Side-chain changes in a nanobody against a PPC domain-containing protein

An isoleucine on one strand of the target, a PPC domain-containing protein from Pseudomonadota, is met by both the framework and CDR3 of the starting nanobody. All structures and outcomes described here come from prediction, and none from experiment.

Target sequence: MKLSSKPDDGHPGFVEVRKFLHAGQPSYPRTLDLEANPAEELRITLQPGTRVGDALRRVLARYGQRGGVGRMCGGTARILQYHRIENTGDANRPYDYGPPHVLQGTISFVTGAITVGQNQDGKILLHCHSGFIDGDGTIHGGHLLLDTVEVGDDPLIIRLCLFSQGAFVVNSDEETLFSLLHPTPME

Starting nanobody: EVQLVESGGRLVRTGGSLRLSCAASGFISSIQAMGWFRQAPGKEREVVAAIDMSGGNTWHADFVKGRFTISRDNAKNTVYLQMNSLKPEDTAVYYCAALVGRPFDFYRDYWGQGTQVTVSS

A model of the two together, with the target as the first chain:
Amino acid sequence: MKLSSKPDDGHPGFVEVRKFLHAGQPSYPRTLDLEANPAEELRITLQPGTRVGDALRRVLARYGQRGGVGRMCGGTARILQYHRIENTGDANRPYDYGPPHVLQGTISFVTGAITVGQNQDGKILLHCHSGFIDGDGTIHGGHLLLDTVEVGDDPLIIRLCLFSQGAFVVNSDEETLFSLLHPTPME
Amino acid sequence: EVQLVESGGRLVRTGGSLRLSCAASGFISSIQAMGWFRQAPGKEREVVAAIDMSGGNTWHADFVKGRFTISRDNAKNTVYLQMNSLKPEDTAVYYCAALVGRPFDFYRDYWGQGTQVTVSS
Repeated sequence: MKLSSKPDDGHPGFVEVRKFLHAGQPSYPRTLDLEANPAEELRITLQPGTRVGDALRRVLARYGQRGGVGRMCGGTARILQYHRIENTGDANRPYDYGPPHVLQGTISFVTGAITVGQNQDGKILLHCHSGFIDGDGTIHGGHLLLDTVEVGDDPLIIRLCLFSQGAFVVNSDEETLFSLLHPTPME
Repeated sequence: EVQLVESGGRLVRTGGSLRLSCAASGFISSIQAMGWFRQAPGKEREVVAAIDMSGGNTWHADFVKGRFTISRDNAKNTVYLQMNSLKPEDTAVYYCAALVGRPFDFYRDYWGQGTQVTVSS
């Protein structure tokens, strides 16, 4: 995986670049590569009423401090919150997250990508981008706040691949001054 | 950029069948989902069906359940809408849309130009 240490405006949580917003030093090296091998492949079925973030953390706790990637495979939510990138009207910071959007009712997941990472203390961090349809037939998408999601009437299936080596660890990025997930060697 | 080209809309009789196609080109590796929408005169655009391009999961609106089926051909980067048991209420312009999962741009959608479906008695 390659990470840009020179961030662009509008990227959710990873990268935001403007000359006046970069108070820090350029990061070195500009590209980080790390080999990661799959160790576990998990199929997790979350039943109606389950709070997704809590349930995923409970399952993942059994596998230690591992990084991973996963996909949402259908299902519904009865409530969720998400962020999307919005124009600020500020030429120095043209994009930022707006306030979280809250949806209630029957929300159908179409697609979703999950990254499993950790902070420097080893706490599991979940990052998710998802697309979903609300009860009025409107399509939404963005940074899904998994800790706000309650599974609706259709079970949510998540497939995860956990790495045997390597992890995603949140570090301060000196160039952007945001916290970014970095591929990090692990034993 | 993603470009979407719909085809297959035409006049059909009530009870008939029709298959719509939507071919995607451009930065197709960034497409996370595709779907079909429709808009009848004087009505708001509504979602008909959607499909996850990576996992193949599908979603269909209740008003078409059992009659319409979305599917995909990954080799051709094409999604289809098979429409059976057509009713006059299905008369609309049908649009293909793609949901693009780029960094910081996951909710961006691209639309085709639309194809007219007309169902007569």

Numbering is sequential along each chain and follows no antibody scheme. Each step mutates the running best, initially the starting nanobody.

The first step, p.Pro103Gln/p.Phe104Leu in CDR3, leaves predicted affinity about the same. Neither residue at position 103 holds a lasting contact. Phe104 grazes target Ile85, whereas Leu104 rests against target Leu180 in a shifted pose. This exchange of hydrophobic partners is not kept.

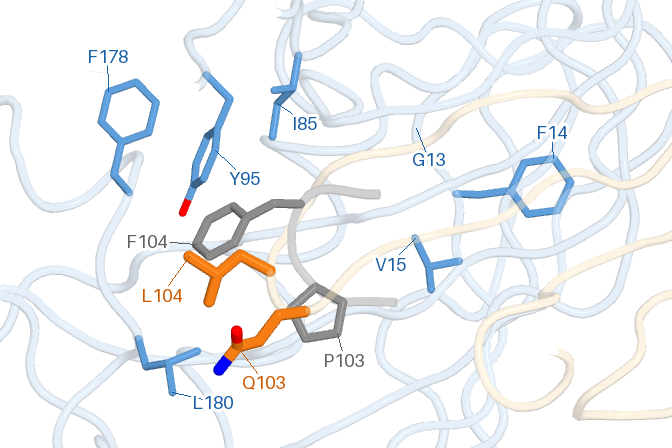
Mutations p.Pro103Gln/p.Phe104Leu, with old side chains in gray, new ones in orange and target residues, including Ile85 and Leu180, in blue. Here and below, any dashes link polar atoms that lie close in one sampled model; the text counts only contacts that most of the models share.

With p.Gln32Lys/p.Phe106Asp, in CDR1 and CDR3, the nanobody is far less likely to bind, by the model. Beforehand, Gln32 only brushes target Thr111 and Phe106 has no stable partner; afterwards, the binder cannot be placed reliably. Either new charge could be responsible, and both are dropped.

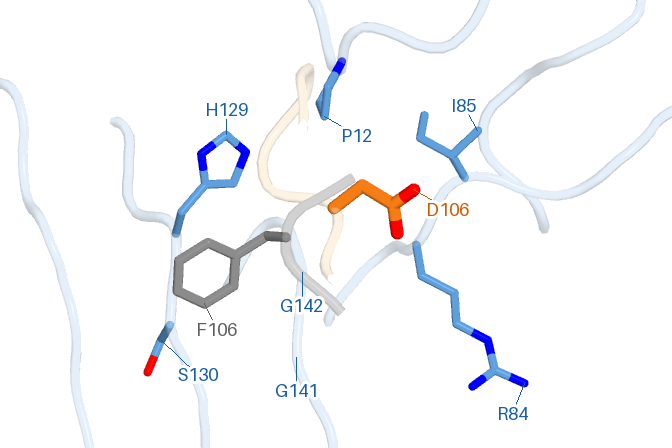
Mutation p.Phe106Asp, overlaid on the earlier pose, with target Arg84, Ile85 and His129.

The CDR2 mutation p.Asn57Thr lowers predicted affinity and is set aside. Asn57 lies against target Cys73, and the shorter, branched threonine may fit there less well, although the variant's pose is too uncertain to confirm this.

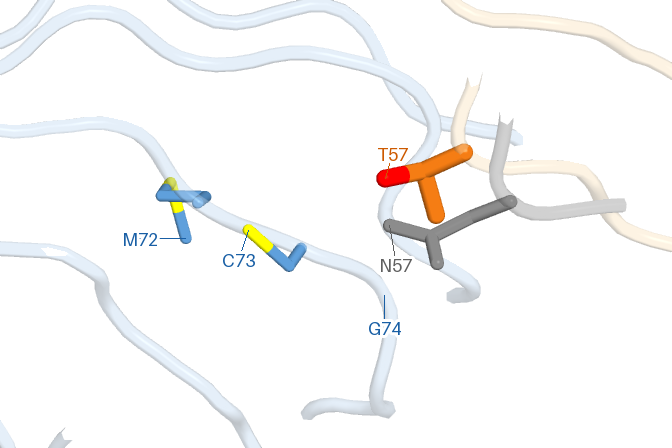
Mutation p.Asn57Thr with target Met72, Cys73 and Gly74.

Predicted affinity also falls with p.Phe106Ile in CDR3, which is not retained. The variant has no dependable pose, and since Phe106 lacks a consistent partner in the starting design, the contacts do not explain the loss.

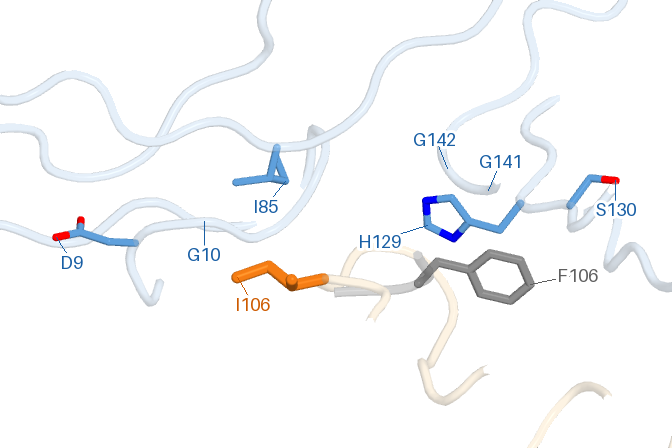
Mutation p.Phe106Ile, overlaid on the earlier pose, with target Ile85, His129 and Gly141.

The next step, p.Gly101Leu in CDR3, makes the design more likely to bind, by the model. Glycine has no regular contact, while leucine settles against target His129 as the pose shifts. The added side chain plausibly covers part of the histidine ring, and may also restrain a flexible loop. This variant becomes the running best.

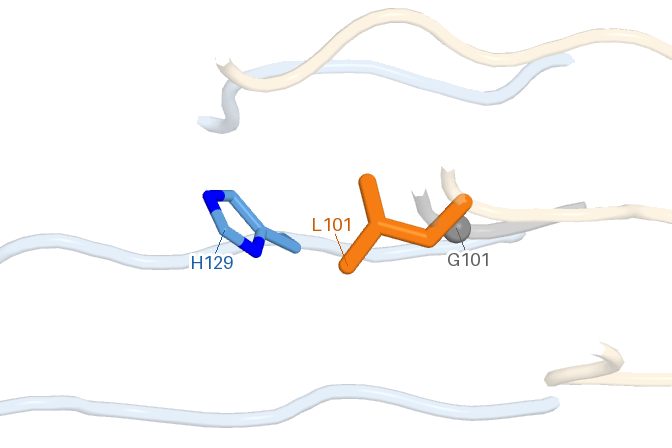
Mutation p.Gly101Leu with target His129, the old binder overlaid on the new pose.

Two residues along, p.Pro103Gly makes little difference to predicted affinity. The pose moves, but neither residue engages the target steadily, which suggests that proline's rigidity is dispensable here. The running best keeps Pro103.

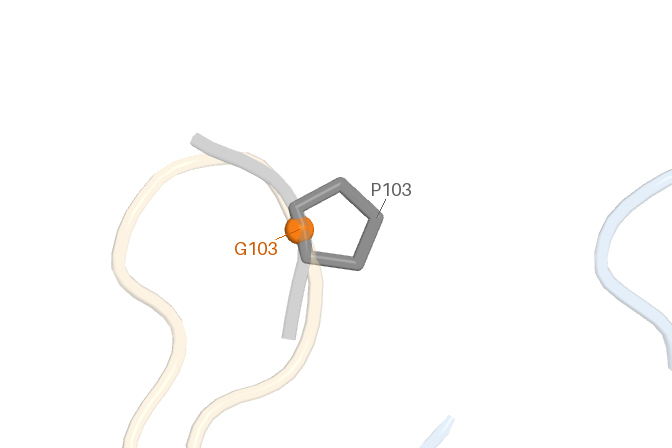
Mutation p.Pro103Gly, with no target residue near enough to draw.

For p.Asp52Ser/p.Arg108Met, in CDR2 and CDR3, predicted affinity is lower. Asp52 both hydrogen-bonds to target Thr111 and packs against it; serine keeps the bond but leans on target Val110 instead. Position 108 trades a faint contact with target Glu16 for one with Val15. Losing either binder charge might weaken electrostatic attraction, but their effects cannot be separated, and the pair is discarded.

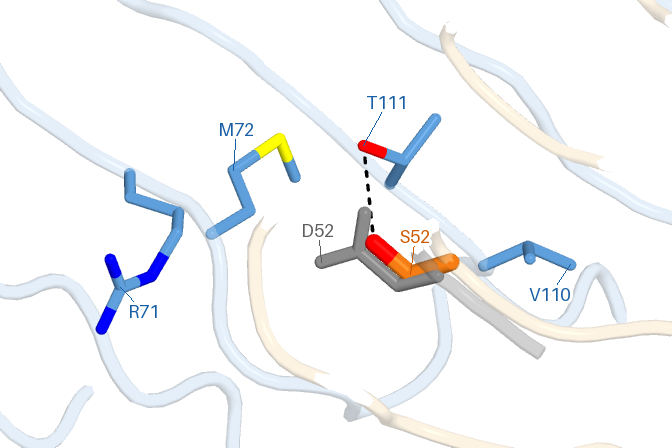
Mutation p.Asp52Ser with target Arg71, Val110 and Thr111.

By the model, p.Gln32Ile in CDR1 is about as likely to bind as the running best, which stays unchanged. In the current design Gln32 sits against target Thr111, and isoleucine does likewise, so this contact apparently needs no amide. The shifted pose also brings binder Leu99 onto target Gly141, without evident benefit.

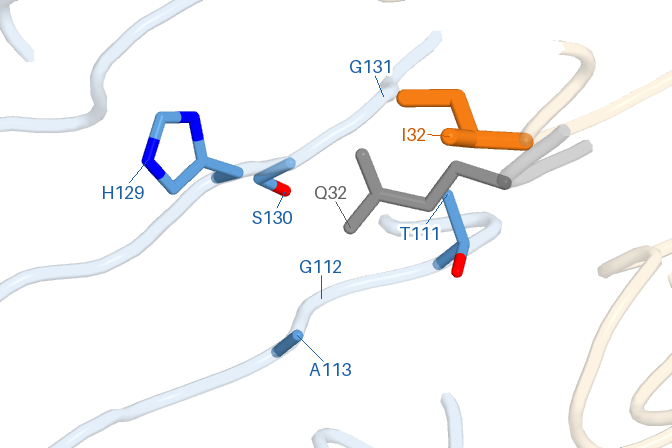
Mutation p.Gln32Ile with target Thr111, His129 and Gly131.

The CDR2 pair p.Asp52His/p.Asn57Met gives much lower predicted affinity and is rejected. In the running best, Asp52 hydrogen-bonds to target Thr111, while Asn57 bonds to the backbone of target Met72 and lies against Cys73. The variant cannot be positioned with confidence. Its bulkier side chains may disrupt these short polar links.

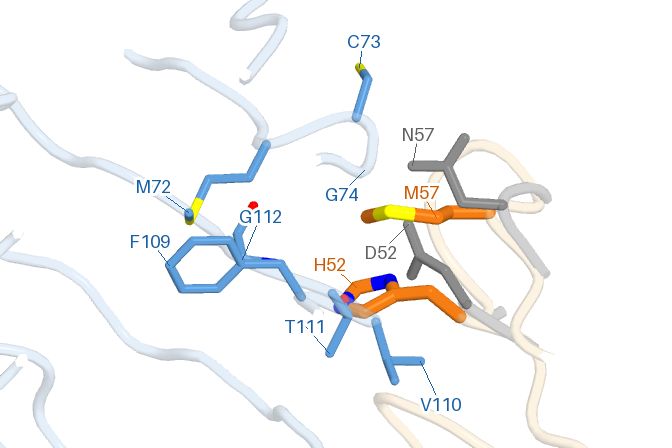
Mutations p.Asp52His/p.Asn57Met, overlaid on the earlier pose, with target Met72, Cys73 and Thr111.

Predicted affinity holds roughly level with p.Asp105Thr/p.Phe106Gln in CDR3. Asp105 hydrogen-bonds to target Tyr97, His127 and His129; threonine retains the Tyr97 bond and packing against His129. Phe106, by now resting on target Ile85 and Tyr95, gives way to a glutamine that just reaches Ile85. The thinner contacts do not explain the even outcome, though the shift in pose may compensate. Neither mutation is carried forward.

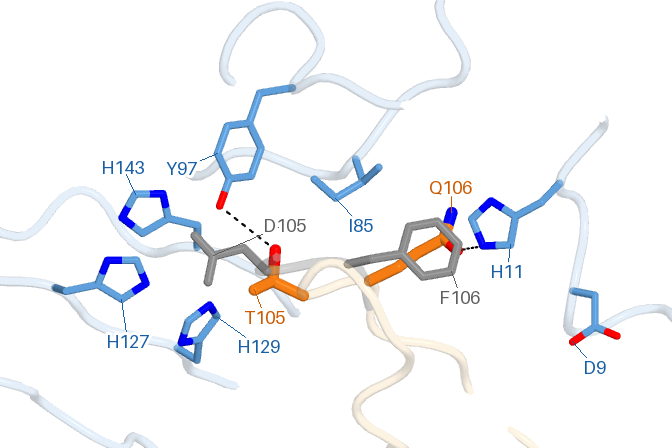
Mutations p.Asp105Thr/p.Phe106Gln with target Ile85, Tyr97, His127 and His129.

Combining p.Ala33Leu/p.Asn57Thr, in CDR1 and CDR2, raises predicted affinity and gives a new running best. Ala33 scarcely reaches target Val110 and Thr111, whereas leucine packs against both, as well as Gly131 and Ile139. Thr57 loses the bond to target Met72 and only skims Cys73 and nearby residues. As the pose adjusts, binder Asp52 gains target Val110 and binder Val47 leaves target Ile133. Because threonine alone is unfavorable in the starting design, the gain probably comes from leucine filling space over these largely nonpolar strand residues, though leucine is not tested alone.

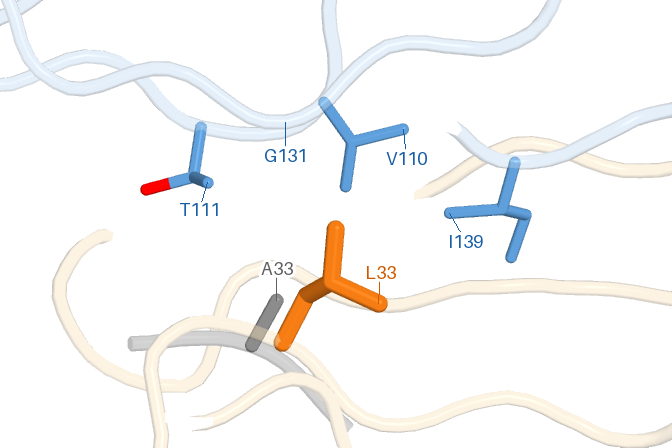
Mutation p.Ala33Leu with target Val110, Thr111, Gly131 and Ile139.

The model finds p.Leu101Ser/p.Phe106Tyr, both in CDR3, less likely to bind, so the running best stands. Tyrosine preserves the packing against target Ile85 and Tyr95 in an altered pose, but the small, polar serine loses target His129. This agrees with the earlier benefit of Leu101, although a cost from the tyrosine hydroxyl cannot be excluded.

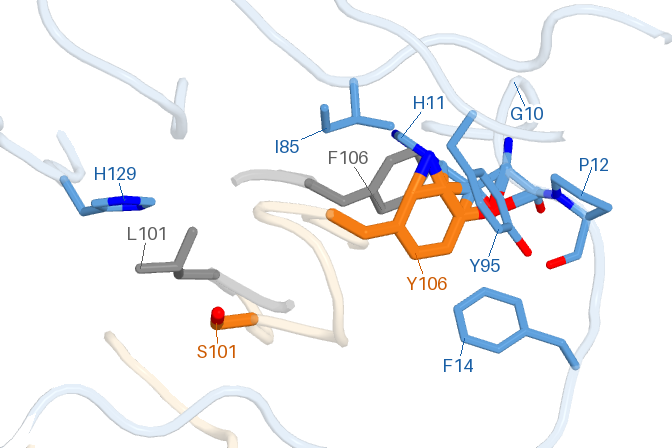
Mutations p.Leu101Ser/p.Phe106Tyr with target Ile85, Tyr95 and His129.

With p.Leu99Glu/p.Arg108Glu in CDR3, predicted affinity drops sharply, and the pair is abandoned. Leu99 lightly touches target Gly131, His140 and Gly141, and Arg108 grazes target Arg84; the variant has no trustworthy pose. Partly burying a carboxylate at position 99 could be costly, as could making the loop so much more negative.

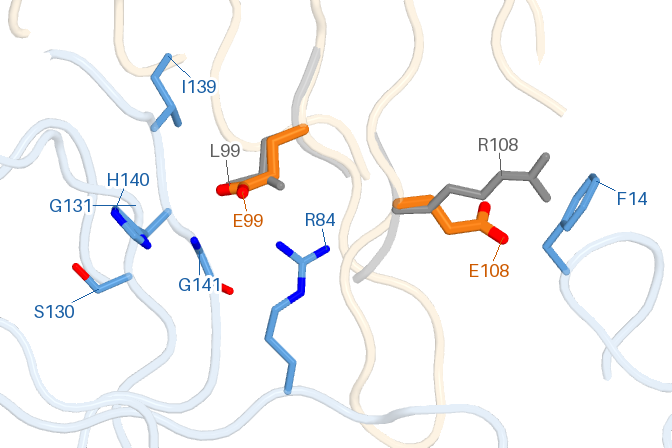
Mutations p.Leu99Glu/p.Arg108Glu, overlaid on the earlier pose, with target Arg84, Gly131, His140 and Gly141.

Shortening a CDR1 side chain through p.Gln32Asn yields higher predicted affinity, and the mutation is kept. Glutamine brushes target Thr111 and His129, and asparagine only Thr111, so the cause may lie in the accompanying change of pose. Binder Leu101 moves from target His129 to Ser130 and Gly141, binder Pro103 meets His129, and binder Asp105 loses its bonds to target Tyr97 and His129.

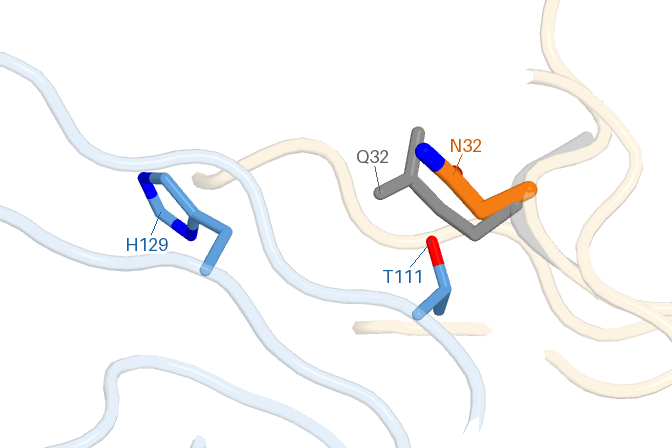
Mutation p.Gln32Asn with target Thr111 and His129.

After p.Asn32Leu/p.Trp59Met, in CDR1 and CDR2, the nanobody is more likely to bind, by the model, and both mutations are retained. Position 32 still only grazes target Thr111. Trp59 hydrogen-bonds to target Ser108 and lies against it and Ile133; methionine gives up the bond and covers Ser108 and Val110. In the shifted pose, binder Phe37, Thr57 and Leu99 gain target Gly137, Cys73 and Ile139, respectively. Binder Val47 leaves target Gly137, and binder Leu101 leaves target Ser130 and Gly141. Flexible methionine may let the surfaces settle together, but neither mutation can be credited alone.

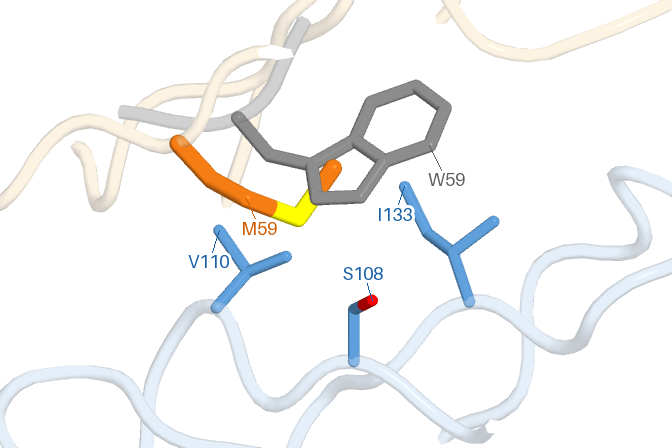
Mutation p.Trp59Met with target Ser108, Val110 and Ile133.

This design, p.Gln32Leu/p.Ala33Leu/p.Asn57Thr/p.Trp59Met/p.Gly101Leu relative to the start, is the best overall. Its predicted affinity is far higher than that of the starting nanobody, and its interface is modelled with confidence.

Final sequence: EVQLVESGGRLVRTGGSLRLSCAASGFISSILLMGWFRQAPGKEREVVAAIDMSGGTTMHADFVKGRFTISRDNAKNTVYLQMNSLKPEDTAVYYCAALVLRPFDFYRDYWGQGTQVTVSS

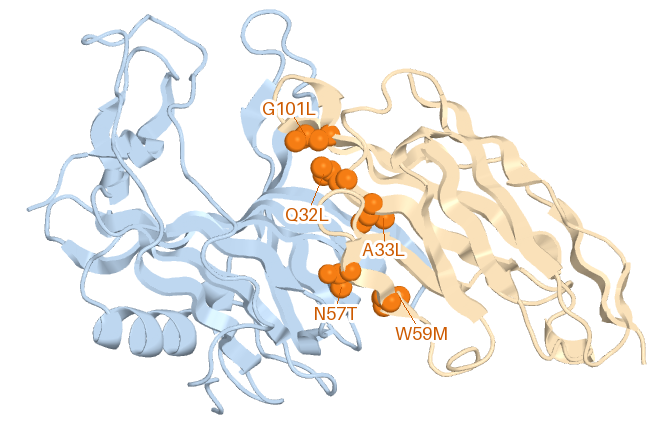
The whole final complex, with the target in pale blue, the binder in pale orange and side chains that differ from the start as orange spheres.

The predictions favor a binder that covers the target's strands with hydrophobic side chains. Binder Leu33, Ala50 and Met59 gather on target Val110, and binder Leu33, Phe37, Leu99 and Trp111, together with Asp109, surround target Ile139. Framework Phe37 and Val47 cover target Ile133. In CDR3, Phe106 rests on target Ile85, Glu86 and Tyr95, while Tyr107 lies over target Gly141 and Gly142 and hydrogen-bonds to His129. A short acidic residue suits binder position 52, where aspartate forms a salt bridge with target Arg71 and a hydrogen bond to Thr111. Leucine is favored over glycine at binder position 101, despite having no steady contact in the final pose, and position 103 appears tolerant.

The predictions disfavor isoleucine at binder position 106 and, on the weaker evidence of paired mutations, replacing Asp52 or Leu101, introducing charge at positions 32, 99 or 106, or removing the positive charge at 108.